# Editing a nanobody against a Gemmata plasmid stabilization protein

The starting design is a 126-residue nanobody that finds no reliable pose on its target, a plasmid stabilization system protein from Gemmata, or possibly one domain of it. Every structure and binding verdict here comes from computation rather than experiment.

Target: MRCTVVWRETALQQLAEIWMGATDRETVNRAVDNVDAELLDDPDQKGEDYFGDRYILNSVIWALYHVVPGDLMVHVLQVGRIGIDRPHERAP

Starting nanobody: QVQLVESGGGLVQAGGSLRLSCAASGNIRSIDAVGWYRQTPGSQRELVATINGVFGGYAGNTNYVDSVKGRFTISGDNAKNTVYLQMSSLKPEDTAVYYCNLVQVDPGSTRVTDYWGQGTQVTVSS

Computed backbone of the complex, before any changes:
Amino acid sequence: MRCTVVWRETALQQLAEIWMGATDRETVNRAVDNVDAELLDDPDQKGEDYFGDRYILNSVIWALYHVVPGDLMVHVLQVGRIGIDRPHERAP
Amino acid sequence: QVQLVESGGGLVQAGGSLRLSCAASGNIRSIDAVGWYRQTPGSQRELVATINGVFGGYAGNTNYVDSVKGRFTISGDNAKNTVYLQMSSLKPEDTAVYYCNLVQVDPGSTRVTDYWGQGTQVTVSS
């Protein structure tokens, strides 16, 4: 079932930070594209449970997302670098 | 299209100060980050400092490479679409061409676009 993927502002700001610090920006681009593509179809059957949300890994990034029941919508809540950032550790 | 113009470089004695400016013009979008990078001949560009969200109207997070912490300050002026790098306690090792990079993320597509300035030379004499 095809979904609409919406990136929340926090996730977009995190993406910009990852991009600014990356030594290989094209690898980050491909990882983001792959995450988007993965979440378009059956996102509730992908990734792992994370306290009512889900997370998925691709290449150099992870994404924390929420599937909105009944609306065919996915909200990307956070992104981070695998092995460096952790979900919900982005508080100031 | 976005254009970036760096200014403020020059020759300065060790211990001195300079303020670099990066003025952005053109079609500025809502989600952004700006970084200062520097490069010496024969090396890859090195990240120096970043600031998020200046042109989007958010108070941005800043980050610095360890070698400049406490000496350099990145800041933004949203009204002028300009980002500054205040450099103090300059050392000969800070000699490089300094480049400004603007990164914009399109909220609708997550496409990342970046723009570079042409660079400004900073030379710190001993």
């Amino acid at each position: 079932m095809r979904c609409t993927v919406v990136w929340r502002e926090t996730a977009l700001q995190q993406l910009a930070e990852i991009w600014m610090g990356a030594t290989d920006r094209e690898t980050v681009n491909r990882a983001v594209d792959n995450v988007d593509a993965e979440l378009l179809d059956d996102p509730d059957q992908k990734g792992e449970d994370y306290f009512g949300d889900r997370y998925i890994l691709n290449s150099v990034i992870w994404a924390l997302y929420h599937v909105v029941p009944g609306d065919l919508m996915v909200h990307v809540l956070q992104v981070g670098r695998i092995g460096i950032d952790r979900p919900h550790e982005r508080a100031p | 299209q976005v254009q970036l113009v760096e200014s403020g470089g020059g020759l300065v004695q060790a211990g001195g100060s300079l303020r670099l400016s990066c003025a952005a013009s053109g079609n500025i979008r809502s989600i952004d980050a700006v970084g200062w990078y520097r490069q010496t001949p024969g090396s890859q560009r090195e990240l120096v400092a970043t600031i998020n969200g200046v042109f989007g109207g958010y108070a941005g997070n800043t980050n610095y490479v360890d070698s400049v912490k406490g000496r350099f300050t990145i800041s933004g002026d949203n009204a002028k679409n300009t980002v500054y790098l205040q450099m103090s306690s300059l050392k000969p090792e800070d000699t490089a061409v300094y480049y400004c990079n603007l990164v914009q993320v399109d909220p609708g597509s997550t496409r990342v676009t970046d723009y570079w300035g042409q660079g400004t030379q900073v030379t710190v004499s001993s």

Residues are numbered sequentially along each chain, not by an antibody scheme. Each round edits the nanobody and compares it with the parent, the best design so far.

## Round 1: glycine 35 to aspartate, threonine 110 to tryptophan

Putting aspartate at 35 in CDR1 and tryptophan at 110 in CDR3 underperforms the parent in silico. The pair adds charge and bulk, but neither design docks convincingly, so contacts cannot explain the loss.

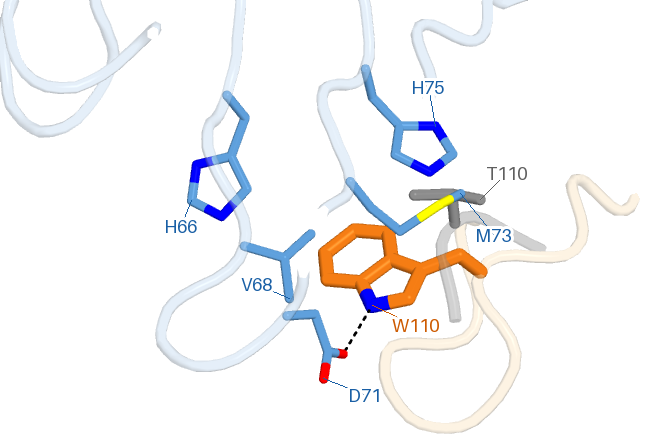
Threonine 110 to tryptophan near target His66, Val68 and Met73, parent overlaid on the new pose, with the old side chain gray, the new orange and target residues blue. Only one of the repeated predictions is pictured each time, with dashes for its possible hydrogen bonds; the text goes by what most predictions agree on, which may be fewer bonds.

## Round 2: valine 105 to tyrosine

Tyrosine in place of CDR3's Val105 also underperforms in silico. The pose remains uncertain, leaving no trustworthy picture of what the ring meets.

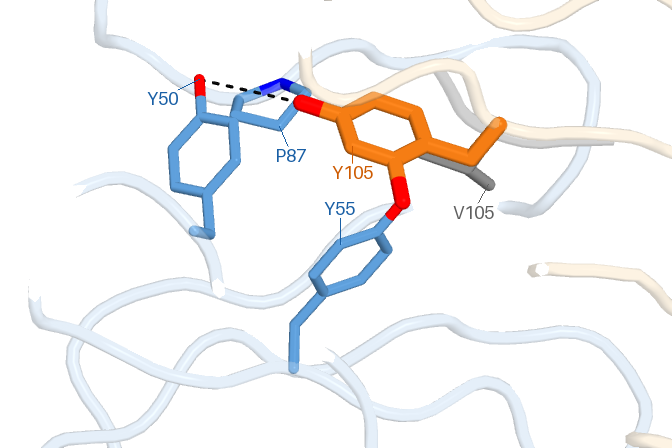
Valine 105 to tyrosine near target Tyr50, Tyr55 and Pro87, parent overlaid on the new pose.

## Round 3: valine 112 to isoleucine

With isoleucine at CDR3 position 112, the design outperforms its parent in silico. A credible pose appears, with Ile112 against the target's helical Leu15 and Trp19. The extra carbon plausibly improves the fit to this hydrophobic patch. Ile112 is carried forward.

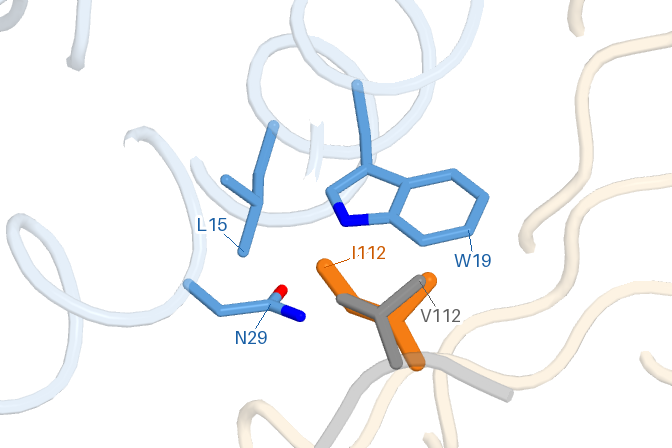
Valine 112 to isoleucine, with target Leu15, Trp19 and Asn29.

## Round 4: serine 30 to arginine

Arginine at 30 in CDR1 runs level with the parent in silico and is not kept. Serine only grazes target Gln13, whereas arginine forms a salt bridge with target Glu9. Binder Asn52 also gains target Glu17. However, binder Asp32 now sits near the like-charged Glu9, and binder Ile31 and Ala33 lose packing, which may cancel the gains.

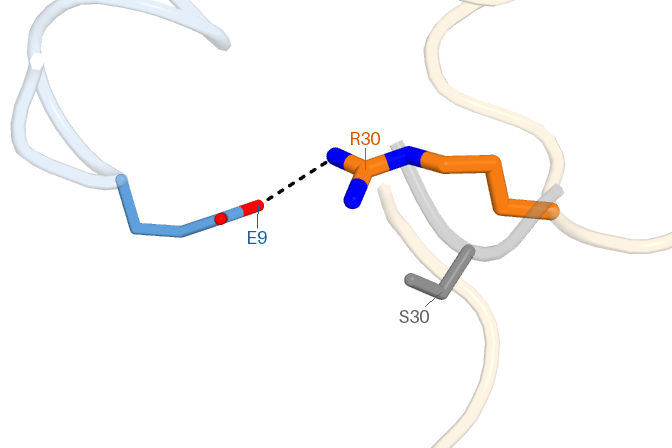
Serine 30 to arginine beside target Glu9, parent overlaid on the new pose.

## Round 5: isoleucine 31 to threonine

Exchanging CDR1's Ile31 for threonine makes no appreciable difference in silico, so isoleucine stays. Both lie against target Glu9, Leu12 and Gln13, a partly polar surface that seems to accept either branched side chain. New contacts from binder Ser30 to target Glu9 and binder Val105 to target Leu15 bring no net benefit.

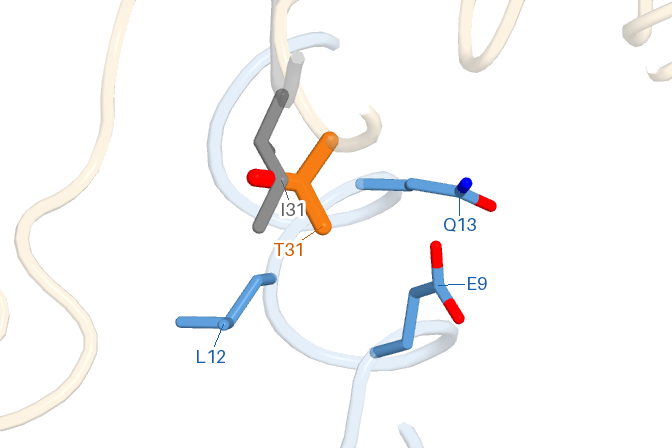
Isoleucine 31 to threonine, with target Glu9, Leu12 and Gln13.

## Round 6: isoleucine 31 to tyrosine, valine 103 to isoleucine

Tyrosine at 31 combined with isoleucine at CDR3 position 103 underperforms in silico by a wide margin. In the parent, Ile31 covers target Glu9, Leu12 and Gln13, and Val103 touches target Ala16, Trp19 and Met20. Enlarging both leaves no dependable pose. Crowding is likely, though either edit could be responsible.

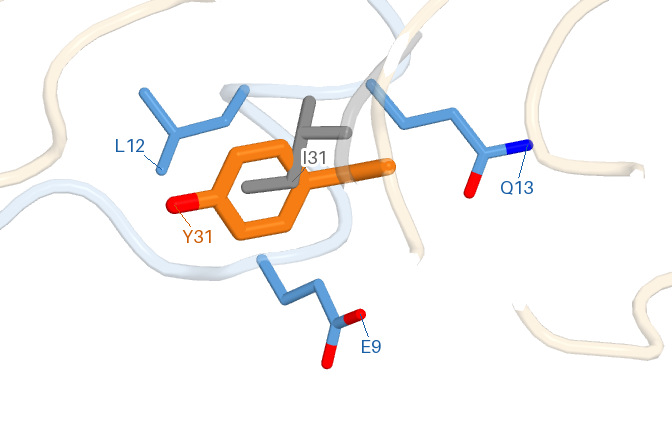
Isoleucine 31 to tyrosine, with target Glu9, Leu12 and Gln13.

## Round 7: alanine 33 to serine, glycine 53 to lysine

Serine at 33 in CDR1 with lysine at 53 in CDR2 roughly matches the parent in silico, and neither is retained. Ser33 keeps alanine's contact with target Met20 but trades target Ala16 for a hydrogen bond to Gln13. Lys53 reaches target Glu9 for a salt bridge. Meanwhile binder Ile31 loses target Glu9 and Leu12, and binder Tyr37 loses Met20, so polar gains appear to be paid for in packing.

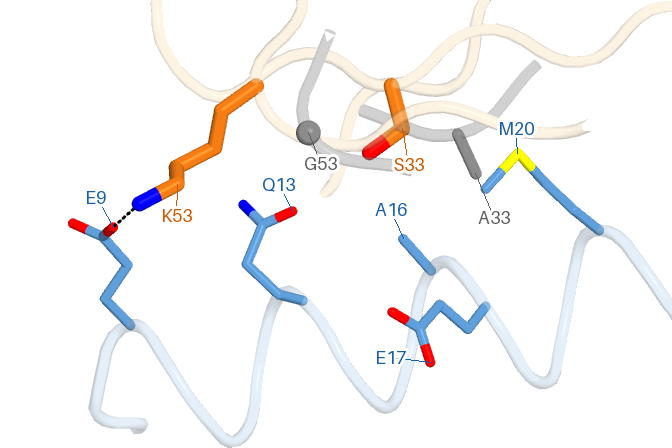
Alanine 33 to serine and glycine 53 to lysine, with target Glu9, Gln13, Ala16 and Met20.

## Round 8: valine 105 to tryptophan

Tryptophan at 105 heavily underperforms the parent in silico. Valine rests on target Leu12 and Ala16, and with the indole the pose becomes unreliable. Together with the earlier tyrosine, this suggests too little room for an aromatic ring.

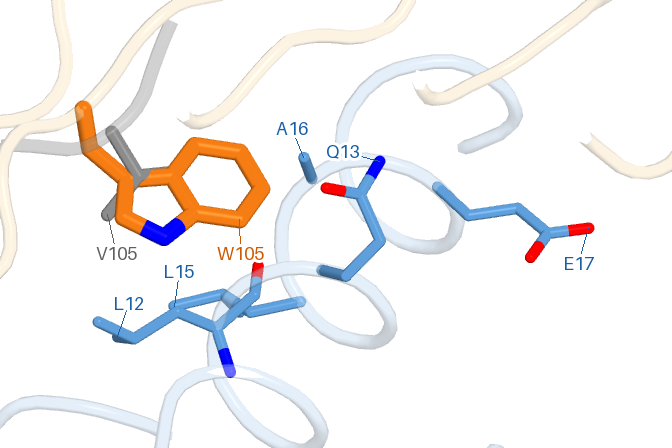
Valine 105 to tryptophan near target Leu12, Leu15 and Ala16, variant overlaid on the parent's pose.

## Round 9: alanine 33 to tyrosine

Replacing Ala33 with tyrosine underperforms in silico. Alanine's methyl sits against target Ala16 and Met20, while the tyrosine variant has no settled pose. The ring probably cannot fit so close to the helix.

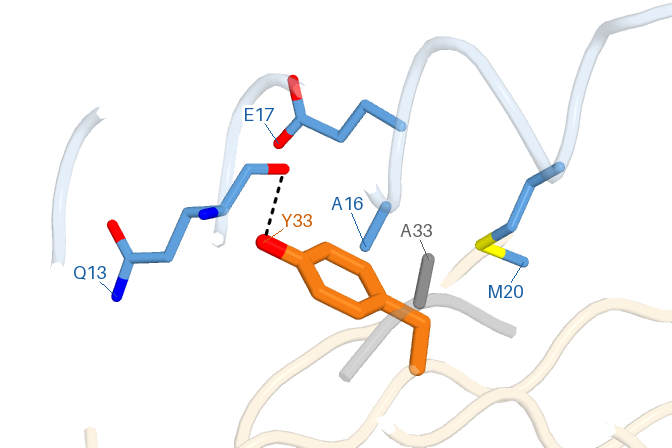
Alanine 33 to tyrosine, with target Gln13, Ala16, Glu17 and Met20.

## Round 10: aspartate 32 to serine, threonine 110 to valine

Serine at 32 in CDR1 plus valine at 110 outperforms the parent in silico, and both are carried forward. Position 32 only brushes the target either way. Thr110 touches target Trp7, Leu15 and Val32 and hydrogen-bonds to target Asp36, whereas Val110 keeps just Trp7. A methyl may suit these hydrophobic neighbours better than a hydroxyl, but the contacts do not explain the gain, and neither edit is isolated.

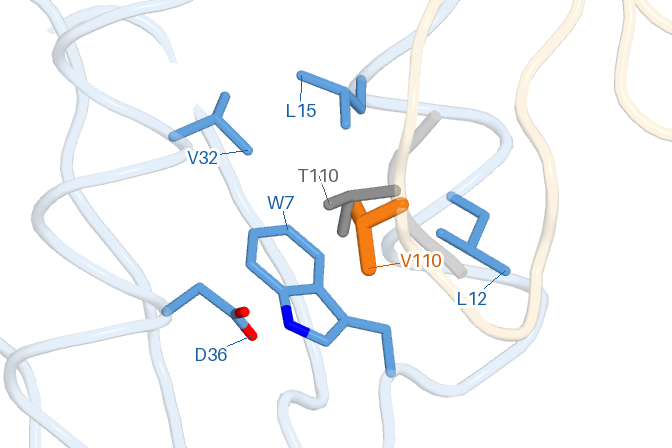
Threonine 110 to valine, with target Trp7, Leu15, Val32 and Asp36.

## Round 11: threonine 50 to histidine

In silico, histidine at CDR2 position 50 underperforms the parent's threonine. It preserves the contact with target Met20 and adds target Glu17. Touching more does not help here, perhaps because the ring fits less comfortably beside the methionine.

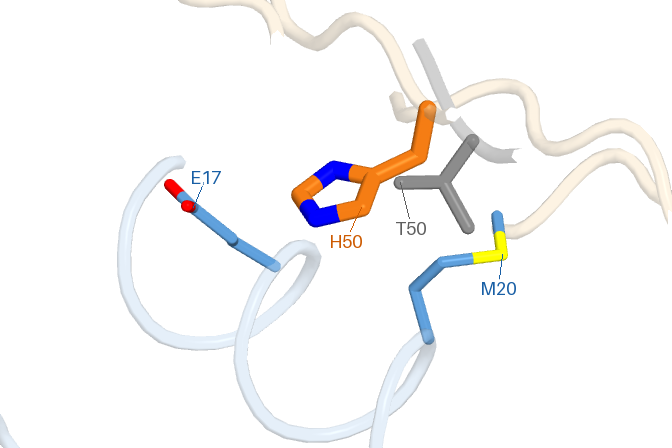
Threonine 50 to histidine, with target Glu17 and Met20.

## Round 12: alanine 33 to leucine

Leucine at 33 underperforms in silico as well. It adds target Glu17 to alanine's partners, Ala16 and Met20, but binder Asn101 loses its hydrogen bond to target Arg25. With serine tolerated and tyrosine disfavored, size looks like the constraint.

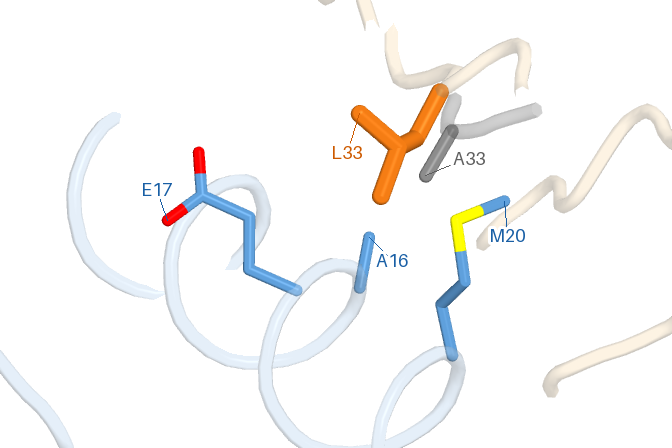
Alanine 33 to leucine, with target Ala16, Glu17 and Met20.

## Round 13: valine 34 to isoleucine

Lengthening CDR1's Val34 to isoleucine yields a design that underperforms in silico. Both residues scarcely reach target Met20, so the contacts offer no explanation.

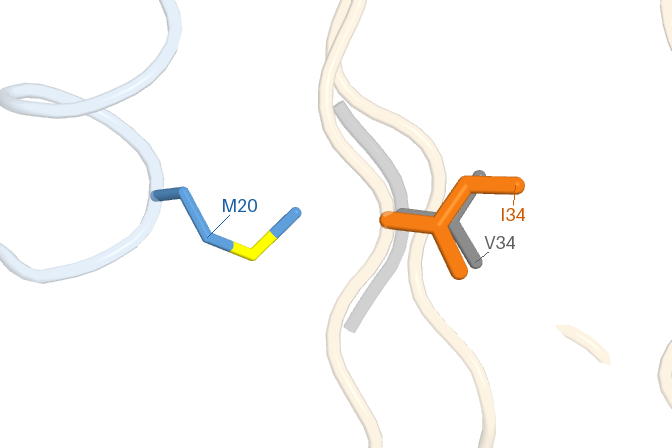
Valine 34 to isoleucine, with target Met20.

## Round 14: valine 103 to alanine

Trimming Val103 to alanine outperforms the parent by a large margin in silico. Valine touches target Trp19 and Met20, alanine only Trp19, and binder Asn52 now packs against target Glu17. The smaller side chain may let the nanobody seat better along the helix. Ala103 joins the parent.

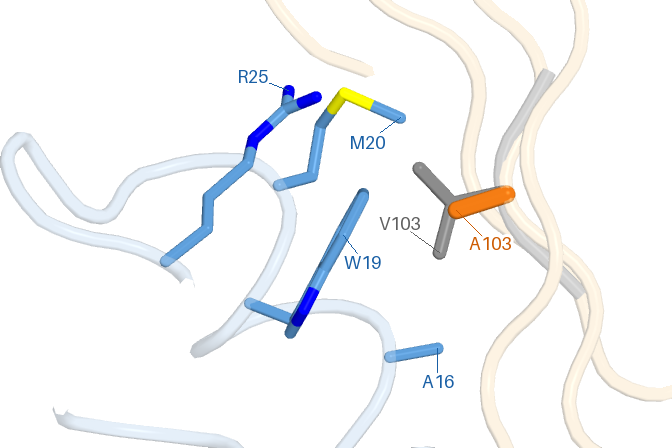
Valine 103 to alanine, with target Ala16, Trp19, Met20 and Arg25.

## Round 15: serine 32 to aspartate, glutamine 104 to glutamate

Restoring aspartate at 32 while placing glutamate at 104 in CDR3 outperforms the parent in silico, and both are kept. Ser32's backbone hydrogen bond to target Gln13 gives way to a glancing contact with target Ala16. Position 104 has no persistent partner before or after. The pair adds two negative charges, but no contact accounts for the improvement.

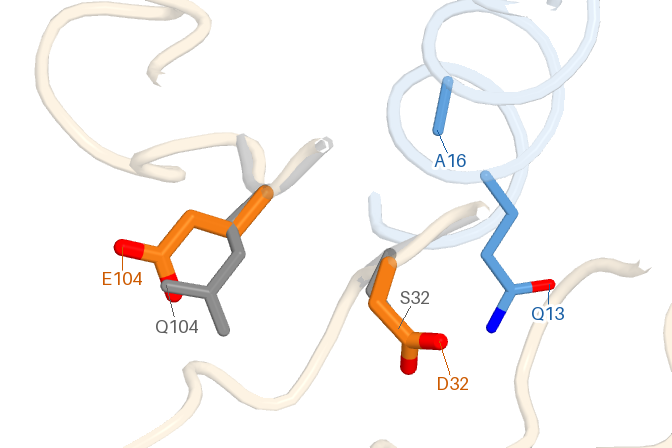
Serine 32 to aspartate and glutamine 104 to glutamate, with target Gln13 and Ala16.

## Round 16: asparagine 52 to arginine, tyrosine 58 to threonine

Arginine at 52 and threonine at 58, both in CDR2, together underperform sharply in silico. Where Asn52 simply packs against target Glu17, arginine forms a salt bridge with it and reaches Gln13, but also approaches the target's positive Arg90. Thr58 gives up tyrosine's contact with Gln13, and binder Asn61 loses its hydrogen bond and packing with Glu17. Repulsion and lost contacts could both contribute.

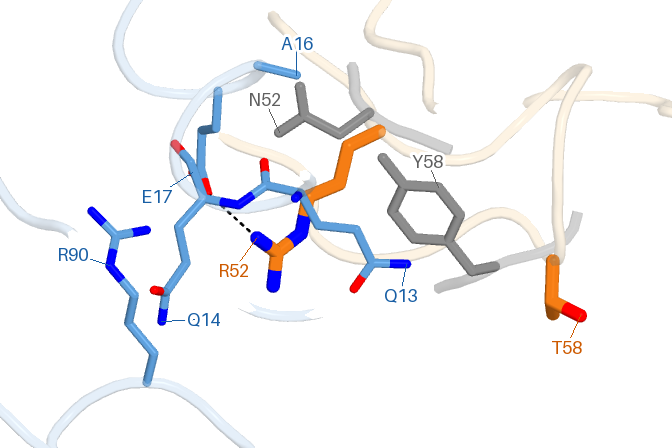
Asparagine 52 to arginine and tyrosine 58 to threonine, with target Gln13, Glu17 and Arg90.

## Round 17: glycine 35 to aspartate, alanine 103 to glycine

The variant with aspartate at 35 and glycine at 103 greatly underperforms in silico. No reliable pose survives. Gly35 lies at the edge of target Met20, an awkward place for a charge, and glycine at 103 removes the methyl that meets target Trp19. Their effects cannot be separated.

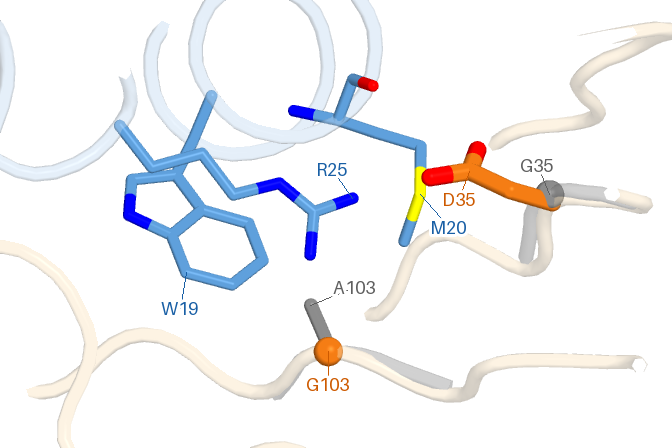
Glycine 35 to aspartate and alanine 103 to glycine near target Trp19, Met20 and Arg25, variant overlaid on the parent's pose.

## Round 18: alanine 103 to valine, isoleucine 112 to valine

Returning both 103 and 112 to valine markedly underperforms the parent in silico. Ala103 and Ile112 both meet target Trp19, with Ile112 also on Leu15, and without them the pose is again uncertain. This agrees with each having helped on its own.

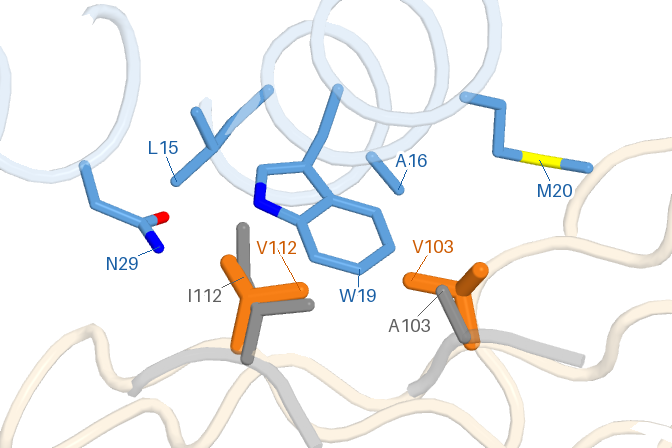
Alanine 103 to valine and isoleucine 112 to valine, with target Leu15, Ala16, Trp19 and Met20.

## The resulting design

The best design comes from round 15. It carries Ala103, Glu104, Val110 and Ile112, with Asp32 back as it began. It far outperforms the starting nanobody in silico and has a confidently predicted interface.

Final nanobody: QVQLVESGGGLVQAGGSLRLSCAASGNIRSIDAVGWYRQTPGSQRELVATINGVFGGYAGNTNYVDSVKGRFTISGDNAKNTVYLQMSSLKPEDTAVYYCNLAEVDPGSVRITDYWGQGTQVTVSS

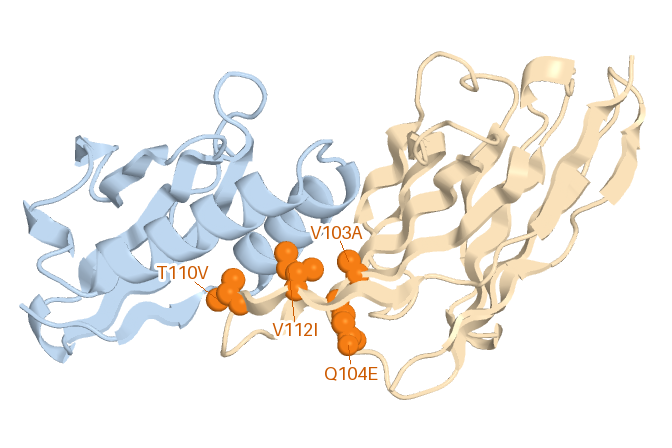
The final complex, target pale blue and nanobody pale orange, with side chains that differ from the start as orange spheres.

## What this target wants from a binder

The predictions favor a close fit to the target's helical face from Leu12 to Met20. Binder Ile112 covers target Leu15 and Trp19, while a small Ala103 also meets Trp19. These two have the clearest individual support. Compact side chains complete the surface: binder Ala33 on target Ala16 and Met20, Thr50 on Met20, Val105 on Ala16, and Val110 on target Trp7 and Val32. Binder position 31 accepts isoleucine or threonine against target Leu12 and Gln13.

Polar groups border this core in the model. Target Arg25 hydrogen-bonds to binder Tyr37 and Asn101 and forms a salt bridge with binder Asp114. Target Glu17 is held by binder Asn52, Asn61 and Asn63. Binder Tyr37 also grips target Met20, and Tyr58 rests on target Gln13.

The predictions disfavor bulk at binder positions 33, 50 and 105, and even one extra carbon at 34. Aspartate at 35, glycine or isoleucine at 103, tyrosine at 31 and arginine at 52 appear only in losing pairs, so they warrant caution without individual blame. Salt bridges to target Glu9 bring no net predicted gain, and shape fit appears to matter more than added contacts.